Scientist: The target is the putative phosphatase YieH from Aquitalea: MFKIKAVIFDCDGTLVDSESLSARLIGRILQQHGHALDEASILQYFRGRPYARFLDDIKQHFPQLDGELFSRQFREQSLPLLASELDTMPGAHDLLAALQLPRCIASNGPRQKIETSLHSTGLKPYFGDAIISAYEVNAWKPDPALIQHALRLLDAAPGDCLLVEDSASGIAAGLAAGVAVAGVHLDAASAAQFAGQIAIFPGLPELAAALGLSLPHRH

The starting design is a 92-residue minibinder: MREVFRKFLKRIGFEVSDELYDLLEEYVENHADDEVRENVADGNLTSDDFIKAFKYVLKKYKDLSPEAKEEVQEIDMMYQMVGGYDPYAQAN

Co-folded model of the target and the binder:
């Protein structure tokens, strides 16, 4: 591992489990429409697909589904659910509590979603105001500019920084910015695509071990 | 062509301002590839067509009114919450 002086974290899928939350919401809304589909099946239906394609697939499965109502319910209930039921990815609290380096969030999401996610999970104190939204800098991953803004915030050279990411767009942004990347929670396609270019870990506890962090077995 | 976008957005739970429709139409008229133009003309906007148009809208984000900015953020937030899908990633 390179000598690291600062760490940039993605939020969704890296520190917080928004995917499981979304599947939970979808399952609840389907149940409200009189349909049952377990969370694992829902994840299989929409993993790697845009919302509109997911909706088409679900309507093929449940042809009587009111898709417009379903979509309004999903939109209206998403932020409240994010505020009340979001969980961290395993090991997020322990890693951040043990980390003694400057850090920030760099996310393609709007600030409201990022702030709600960090507040809901109790992660906000680890970052304070060191949060960069693509909407504020007008640059979205895979464009390296978002990562370059994060480097300026941290007063760090690219060679001194680690980016922690779970997505292909985030990894690409980091590589284009010349920053070492740790991939966590990668799907098989992303792991294969970036093998040999990044350090890959199953999750945050394994990354923490590689960074030499002593983690308590609590939180 | 506005009606094509209106139908698509309504299907996914959104009603948006004329400003956003103006920008989506500007994309189709001035920047879209032949596939998107043909699909819009046929009334058959695909999810991939919309994503291309939405990326154009994002390039103009800083110049949008506060109302349109909020609409863009709400649409984007819904897409980002679904299934780990990354609308900004290169096609794989």
């Amino acid at each position: 591992m390179f000598k690291i002086k600062a760490v940039i974290f993605d939020c969704d899928g890296t520190l917080v489990d928004s995917e499981s939350l979304s599947a939970r919401l979808i399952g609840r809304i389907l149940q409200q429409h009189g349909h049952a589909l377990d969370e694992a099946s829902i994840l299989q239906y929409f993993r790697g697909r845009p919302y509109a394609r997911f909706l088409d697939d679900i309507k093929q499965h449940f042809p009587q589904l009111d898709g417009e109502l379903f979509s309004r319910q999903f939109r209206e209930q998403s932020l409240p659910l994010l505020a009340s039921e979001l969980d961290t990815m395993p090991g997020a609290h322990d890693l951040l509590a043990a980390l003694q380096l400057p850090r920030c969030i760099a996310s393609n999401g709007p600030r409201q979603k990022i702030e709600t996610s960090l507040h809901s999970t109790g992660l906000k104190p680890y970052f304070g105001d060191a949060i960069i939204s693509a909407y504020e800098v007008n640059a979205w991953k895979p464009d390296p500019a978002l990562i370059q803004h994060a480097l300026r915030l941290l007063d760090a050279a690219p060679g001194d920084c680690l980016l922690v990411e779970d997505s292909a767009s985030g990894i690409a942004a980091g590589l284009a910015a010349g920053v070492a990347v740790a991939g966590v929670h990668l799907d098989a396609a992303s792991a294969a695509q970036f093998a040999g270019q990044i350090a890959i870990f199953p999750g945050l506890p394994e990354l923490a071990a590689a960074l030499g962090l002593s983690l308590p077995h609590r939180h | 062509m506005r009606e094509v976008f209106r139908k698509f957005l309504k299907r996914i739970g959104f009603e948006v301002s004329d400003e956003l429709y103006d920008l989506l139409e500007e994309y189709v008229e001035n920047h879209a590839d032949d596939e998107v133009r043909e699909n819009v003309a046929d009334g058959n906007l695909t999810s991939d067509d919309f994503i291309k148009a939405f990326k154009y809208v994002l390039k103009k984000y800083k110049d949008l009114s506060p109302e349109a900015k909020e609409e863009v953020q709400e649409i984007d937030m819904m897409y980002q919450m679904v299934g780990g899908y990354d609308p900004y990633a290169q096609a794989n």

How does it sit?

Colleague: All the structures and binding effects here are computed, not measured. The binder's first helix lies against target Tyr51, Ala52 and Asp56, while its fourth reaches target Pro50, Tyr135 and Trp140. Its fifth helix and tail spread across target Tyr51, Phe74, Arg75 and Tyr135.

Scientist: What happens with tyrosine in place of the binder's Arg11 and phenylalanine in place of Tyr88?

Colleague: The candidate ranks higher and becomes the working design. In the first helix, Tyr11 trades a salt bridge to target Asp56 for a hydrogen bond and adds packing against target Leu55 and Lys59. In the tail, Phe88 keeps target Trp140 but gives up target Asn108 and the hydrogen bond to target Tyr135. Either edit could account for the gain.

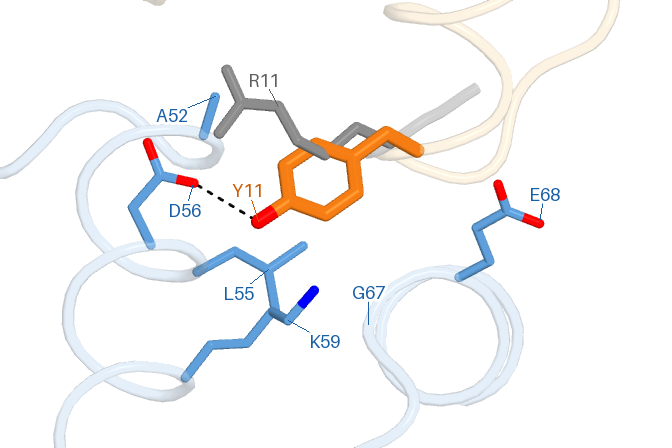
Tyrosine (orange) in place of Arg11 (gray), with target residues including Leu55, Asp56 and Lys59 in blue. Each close-up shows one of several predicted models, with close polar atoms joined by dashes; the text goes by what most predictions agree on, which may be fewer bonds.

Scientist: And asparagine in place of Asp76, with valine in place of Asn92?

Colleague: The modelled interface improves, and both edits carry forward. Asn76, in the fifth helix, keeps the hydrogen bond to target Tyr135 without the charge. At the tail's tip, Val92 meets target Pro142 and Ser169, where asparagine has no lasting partner. This candidate doesn't separate their contributions.

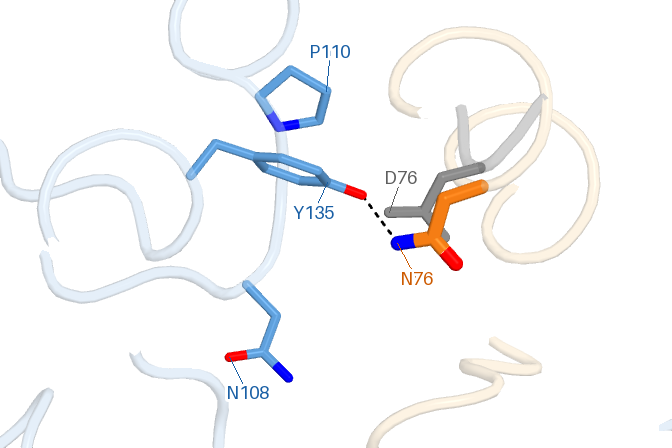
Asparagine in place of Asp76, beside target Asn108, Pro110 and Tyr135.

Scientist: What about arginine in place of Met78 and serine in place of Gln80?

Colleague: The predicted effect is strongly negative, so neither fifth-helix edit stays. Arg78 keeps methionine's contacts with target Tyr51 and Phe74 but brings a positive charge near target Arg75. Repulsion is a plausible cause, though position 80 also changes, from glancing contacts to a hydrogen bond with target Lys113.

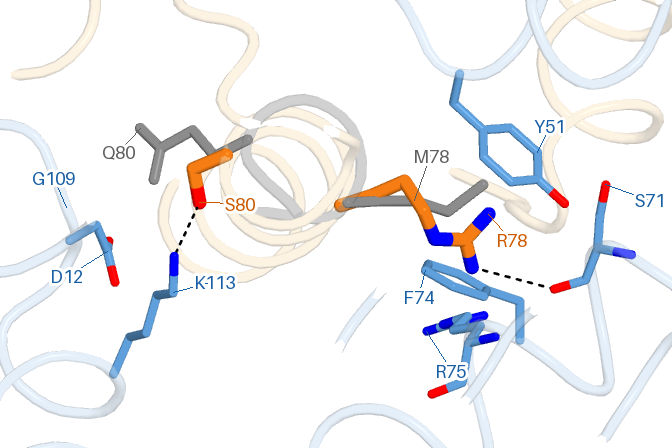
Arginine in place of Met78 and serine in place of Gln80, with target Tyr51, Phe74, Arg75 and Lys113.

Scientist: Histidine in place of Phe88, and asparagine in place of Val92?

Colleague: The ranking is about level, and the working design stands. His88 stays against target Trp140 and adds a hydrogen bond to target Tyr135, while Asn92 lets go of target Pro142 and Ser169. The effects may cancel, or both may be small.

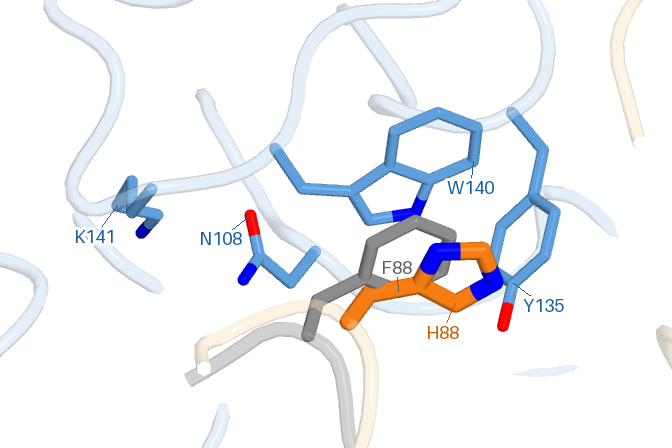
Histidine in place of Phe88, near target Tyr135 and Trp140.

Scientist: How does methionine in place of Tyr11 fare, with alanine in place of Gln73?

Colleague: That candidate ranks lower and is dropped. Met11 still touches target Leu55 but loses target Lys59 and the hydrogen bond to target Asp56. In the fifth helix, the small Ala73 keeps target Tyr135 but no longer reaches target Pro110. Either loss could matter.

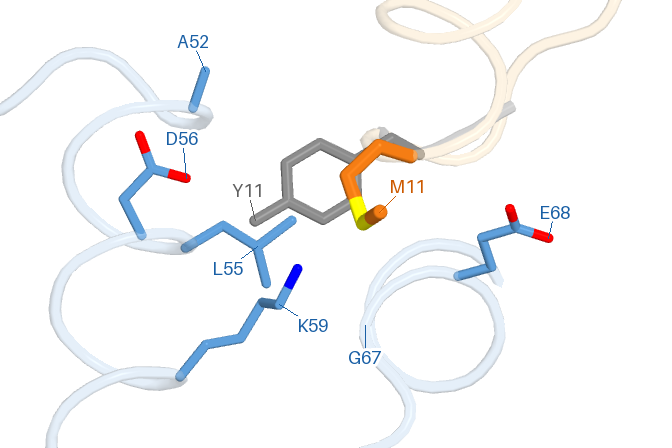
Methionine in place of Tyr11, with target Leu55, Asp56 and Gly67.

Scientist: And leucine in place of Tyr11, with glutamate in place of Asp48?

Colleague: The modelled interface deteriorates sharply, so both are discarded. Leu11 retains target Leu55 but misses target Lys59 and has no hydroxyl for target Asp56. Glu48, in the fourth helix, preserves the salt bridge to target Arg53. The visible losses are at position 11, although the pairing leaves the cause open.

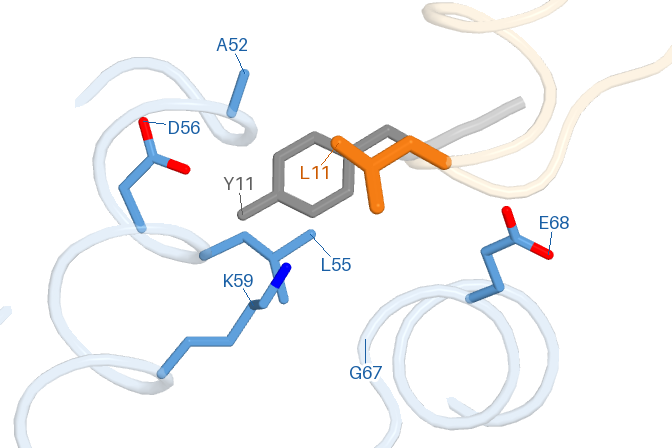
Leucine in place of Tyr11, with target Leu55, Asp56 and Lys59.

Scientist: What of asparagine in place of both Ile12 and Val92?

Colleague: It ranks far lower and isn't kept. In the first helix, Ile12 rests against target Tyr51 and Ala52, whereas Asn12 keeps only the tyrosine. A polar amide may suit that nonpolar patch poorly. The tail tip also loses its contacts, and binder Tyr11 loses its bond to target Asp56.

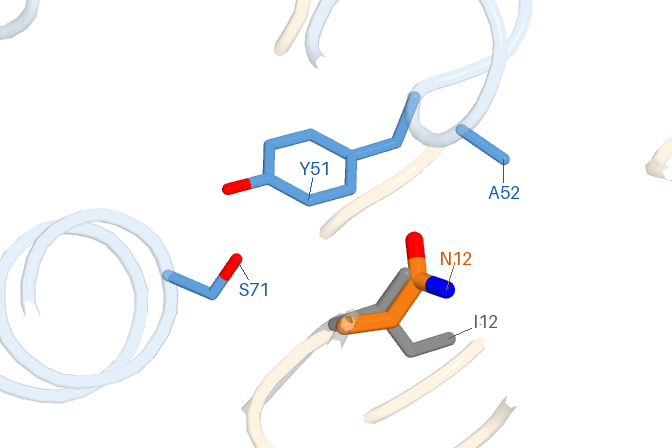
Asparagine in place of Ile12, beside target Tyr51, Ala52 and Ser71.

Scientist: Lysine in place of Tyr11, together with asparagine in place of Gln80?

Colleague: The predicted effect is strongly negative, leaving the working design unchanged. Lys11 forms a salt bridge with target Asp56 but forfeits the ring's contacts with target Leu55 and Lys59. Asn80 gains a hydrogen bond to target Lys113. The new polar links apparently don't make up for what the pair loses.

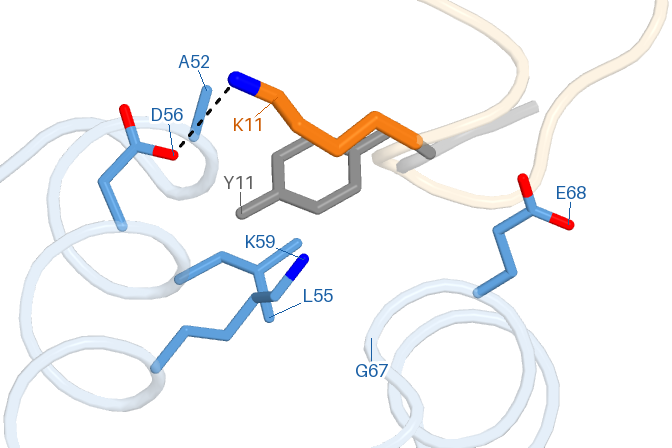
Lysine in place of Tyr11, with target Leu55, Asp56 and Lys59.

Scientist: What does tyrosine in place of Phe88 do alone?

Colleague: It ranks lower, so Phe88 stays. Either ring lies against target Trp140, but the added hydroxyl finds no hydrogen bond here, and binder Val92 slips off target Pro142. An unpaired polar group may be the cost, despite some contacts gained elsewhere.

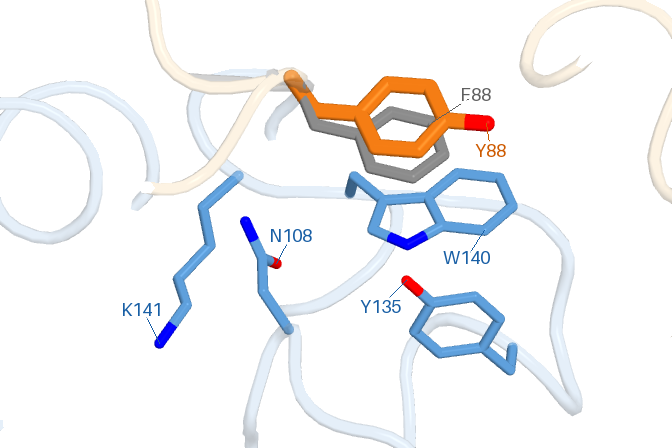
Tyrosine in place of Phe88, near target Asn108, Tyr135 and Trp140.

Scientist: And phenylalanine in place of Pro87?

Colleague: The predicted effect is positive, and Phe87 joins the working design. Neither residue at this tail position holds a contact with the target, so there is no direct explanation. Elsewhere, binder Ile51, Met77 and Val82 gain target Pro50, Pro110 and Ile26, respectively, while binder Asp48 loses its salt bridge. Removing proline's backbone restraint may let the loop settle differently.

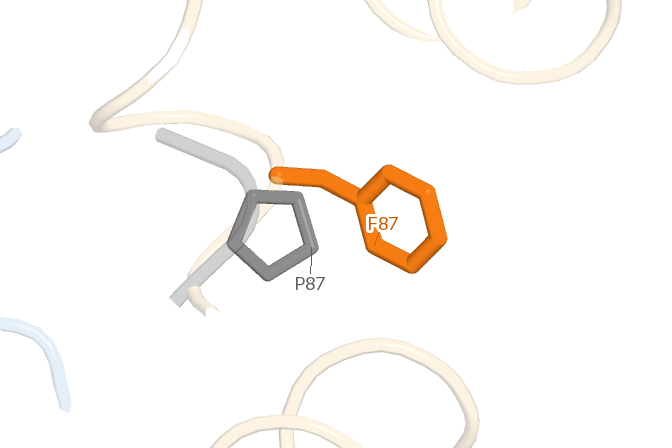
Phenylalanine in place of Pro87, with no target residue near enough to draw.

Scientist: How about phenylalanine in place of both Met78 and Tyr85?

Colleague: The modelled interface deteriorates greatly, and neither is retained. Phe78 keeps target Tyr51, Phe74 and Arg75 but loses target Ser71. In the tail, Phe85 keeps target Pro50 but loses target Arg49. A rigid ring may fit less well than flexible methionine, or the missing hydroxyl may matter.

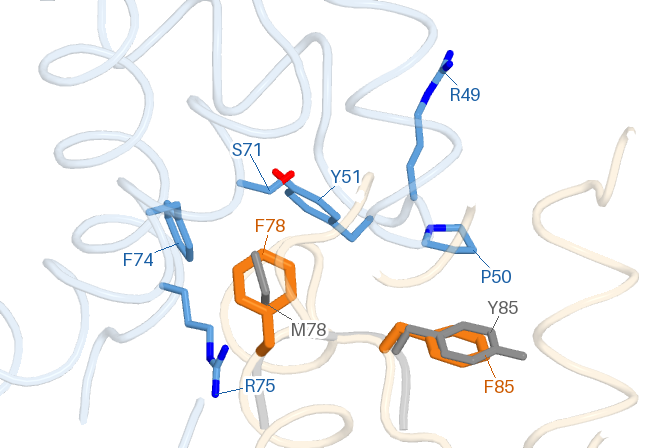
Phenylalanine in place of Met78 and Tyr85, with target Arg49, Pro50, Tyr51 and Phe74.

Scientist: Asparagine in place of Tyr61, and leucine in place of Ala89?

Colleague: This candidate ranks lower and is set aside. Tyr61, in the fourth helix, lies against target Tyr135 and Trp140; asparagine loses the former and hydrogen-bonds to target Asn138. In the tail, Leu89 leans on target Ser169, which alanine only grazes. The lost aromatic contact may outweigh those gains.

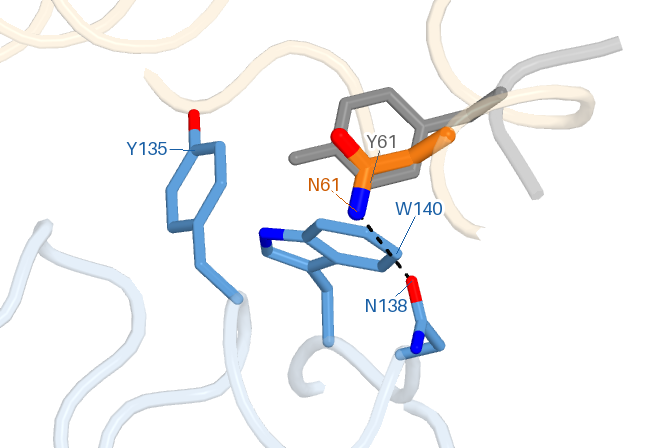
Asparagine in place of Tyr61, beside target Tyr135, Asn138 and Trp140.

Scientist: What comes of leucine in place of Ile12 and phenylalanine in place of Val82?

Colleague: A strongly negative predicted effect, so neither carries forward. Leu12 keeps target Tyr51 and Ala52. Just past the fifth helix, Phe82 meets the same hydrophobic cluster as valine, including target Ile26, Phe46 and Phe54. Those unchanged partners don't explain the drop, though crowding or altered shape might.

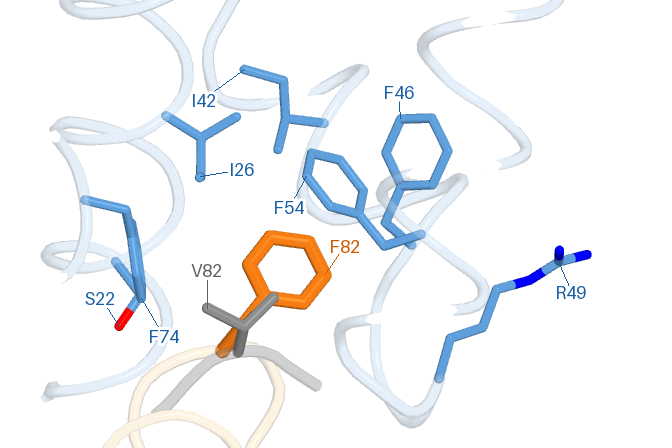
Phenylalanine in place of Val82, among target Ile26, Phe46, Phe54 and Phe74.

Scientist: And isoleucine in place of Lys62, with methionine in place of Gln80?

Colleague: The predicted effect is roughly neutral, and the edits aren't adopted. Ile62, in the fourth helix, touches target Asn138 as lysine does. Met80 settles against target Asn108, which glutamine only brushes. Both sites seem to tolerate these nonpolar replacements.

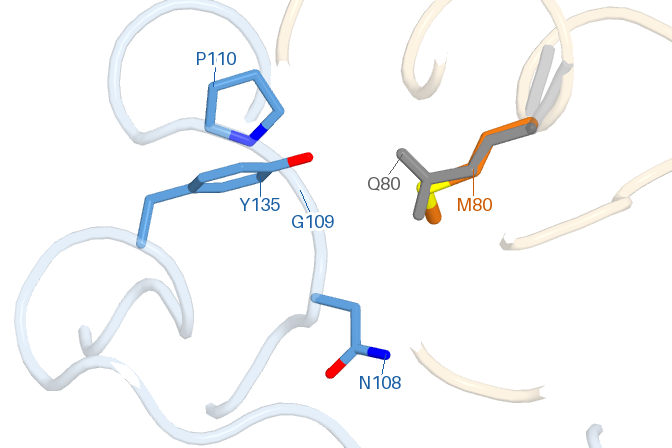
Methionine in place of Gln80, with target Asn108, Gly109 and Pro110.

Scientist: Phenylalanine in place of Gly83, and isoleucine in place of Phe88?

Colleague: The candidate ranks far lower, so both tail edits are dropped. Phe83 reaches target Ile26, Phe46 and Phe54, but glycine's backbone hydrogen bond to target Gly48 disappears, and binder Val82 loses target Ile26 and Phe54. The new ring seems to displace its neighbour. Meanwhile, Ile88 keeps target Trp140 but loses target Tyr135, which Phe88 touches in the working design.

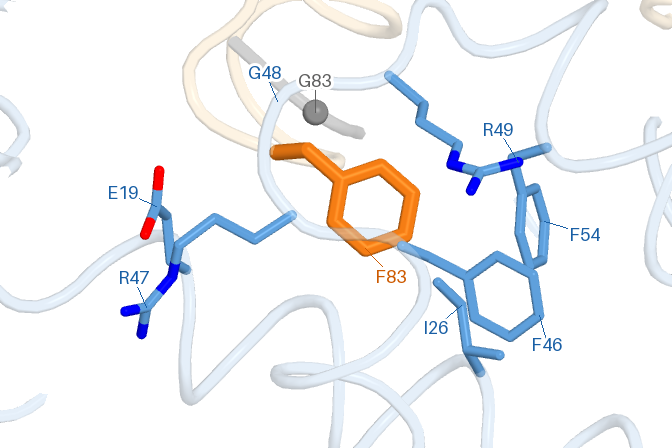
Phenylalanine in place of Gly83, with target Ile26, Phe46, Gly48 and Phe54.

Scientist: What about asparagine in place of Val92 by itself?

Colleague: The ranking hardly moves, and valine stays. Its contact with target Pro142 seems dispensable. That suggests Asn76 drives the earlier gain alongside Val92, and Asn12 the earlier loss alongside Asn92, although the surrounding sequence now differs.

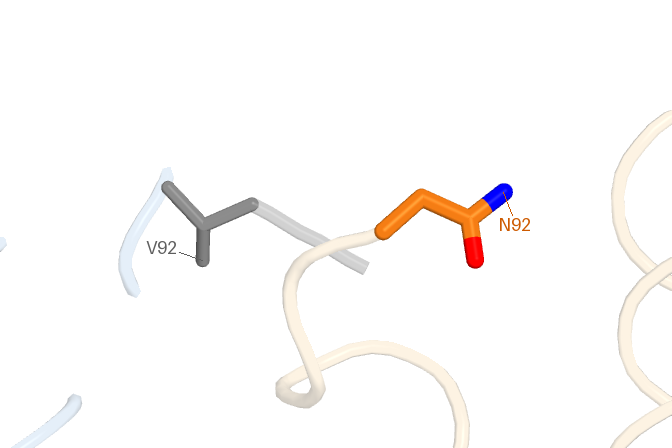
Asparagine in place of Val92, with the old binder laid onto the new pose and no target residue near enough to draw.

Scientist: And methionine in place of the binder's Ile51?

Colleague: The modelled interface is about as good as before, so isoleucine remains. Both side chains reach from the fourth helix to target Pro50, suggesting that either nonpolar shape serves. Binder Met77 loses target Pro110 without evident cost.

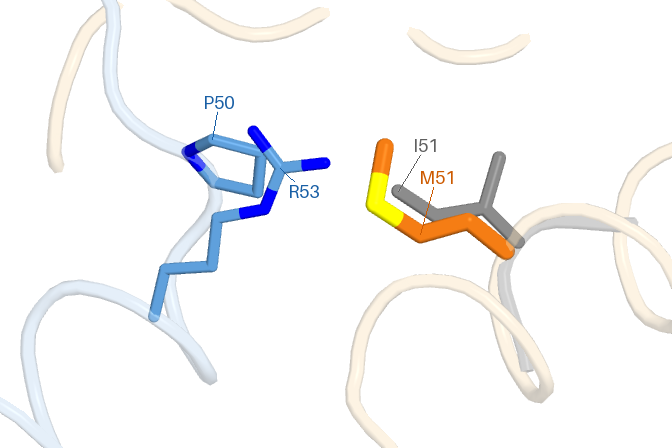
Methionine in place of Ile51, beside target Pro50 and Arg53.

Scientist: How about leucine in place of Asp48 and phenylalanine in place of Gln73?

Colleague: The modelled interface deteriorates sharply, and neither is kept. Position 48 has no stable target partner before or after. Phe73 leaves target Tyr135 for target Leu79, Pro110 and Gln112, and binder Phe88 also loses that tyrosine. Uncovering it may be costly, though an unpartnered hydrophobic Leu48 could contribute.

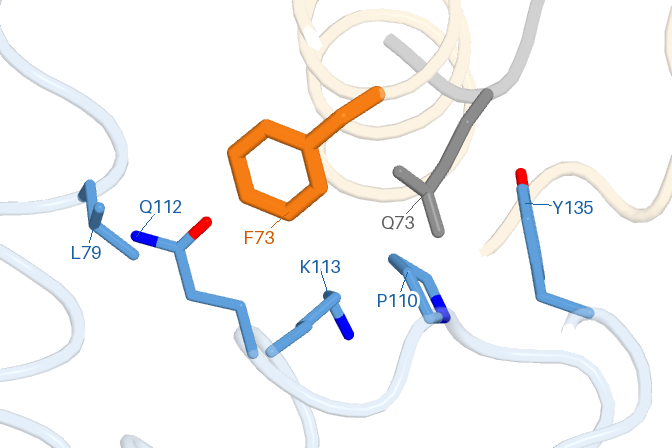
Phenylalanine in place of Gln73, with target Leu79, Pro110, Gln112 and Tyr135.

Scientist: Which design comes out best overall?

Colleague: The one carrying Tyr11, Asn76, Phe87, Phe88 and Val92. It ranks far higher than the start, and its interface is predicted with confidence. Its sequence is: MREVFRKFLKYIGFEVSDELYDLLEEYVENHADDEVRENVADGNLTSDDFIKAFKYVLKKYKDLSPEAKEEVQEINMMYQMVGGYDFFAQAV

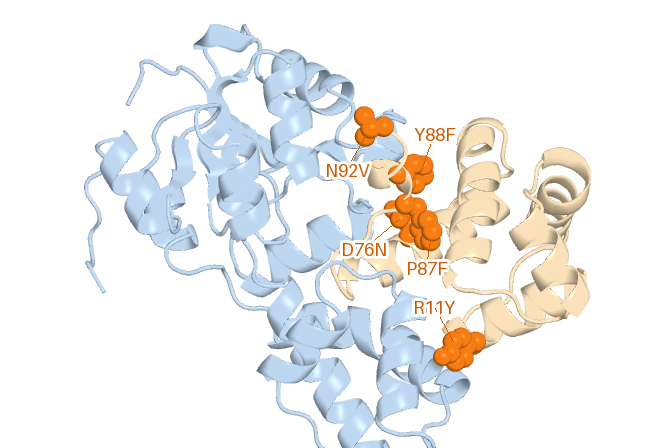
The whole final complex, with the target pale blue, the binder pale orange and side chains that differ from the start as orange spheres.

Scientist: So what does this target want from a binder?

Colleague: The predictions favor tyrosine at binder position 11, combining packing against target Leu55 and Lys59 with a hydrogen bond to target Asp56. Around target Tyr51 and Phe74, they favor nonaromatic, hydrophobic side chains: binder Ile12, Met78 and Val82, followed by Gly83 for a close backbone approach. Around target Tyr135 and Trp140, they favor the binder's aromatic Tyr61 and Phe88, with neutral amides at 73 and 76. Phenylalanine at 87 seems to help indirectly, while binder positions 51, 62, 80 and 92 allow some variation.

They argue against a positive charge at 78, a polar residue at 12, bulky rings at 73, 78, 82 or 83, and giving up the tyrosines at 11 or 61, though those warnings all come from paired edits. Tyrosine at 88 is disfavored on its own.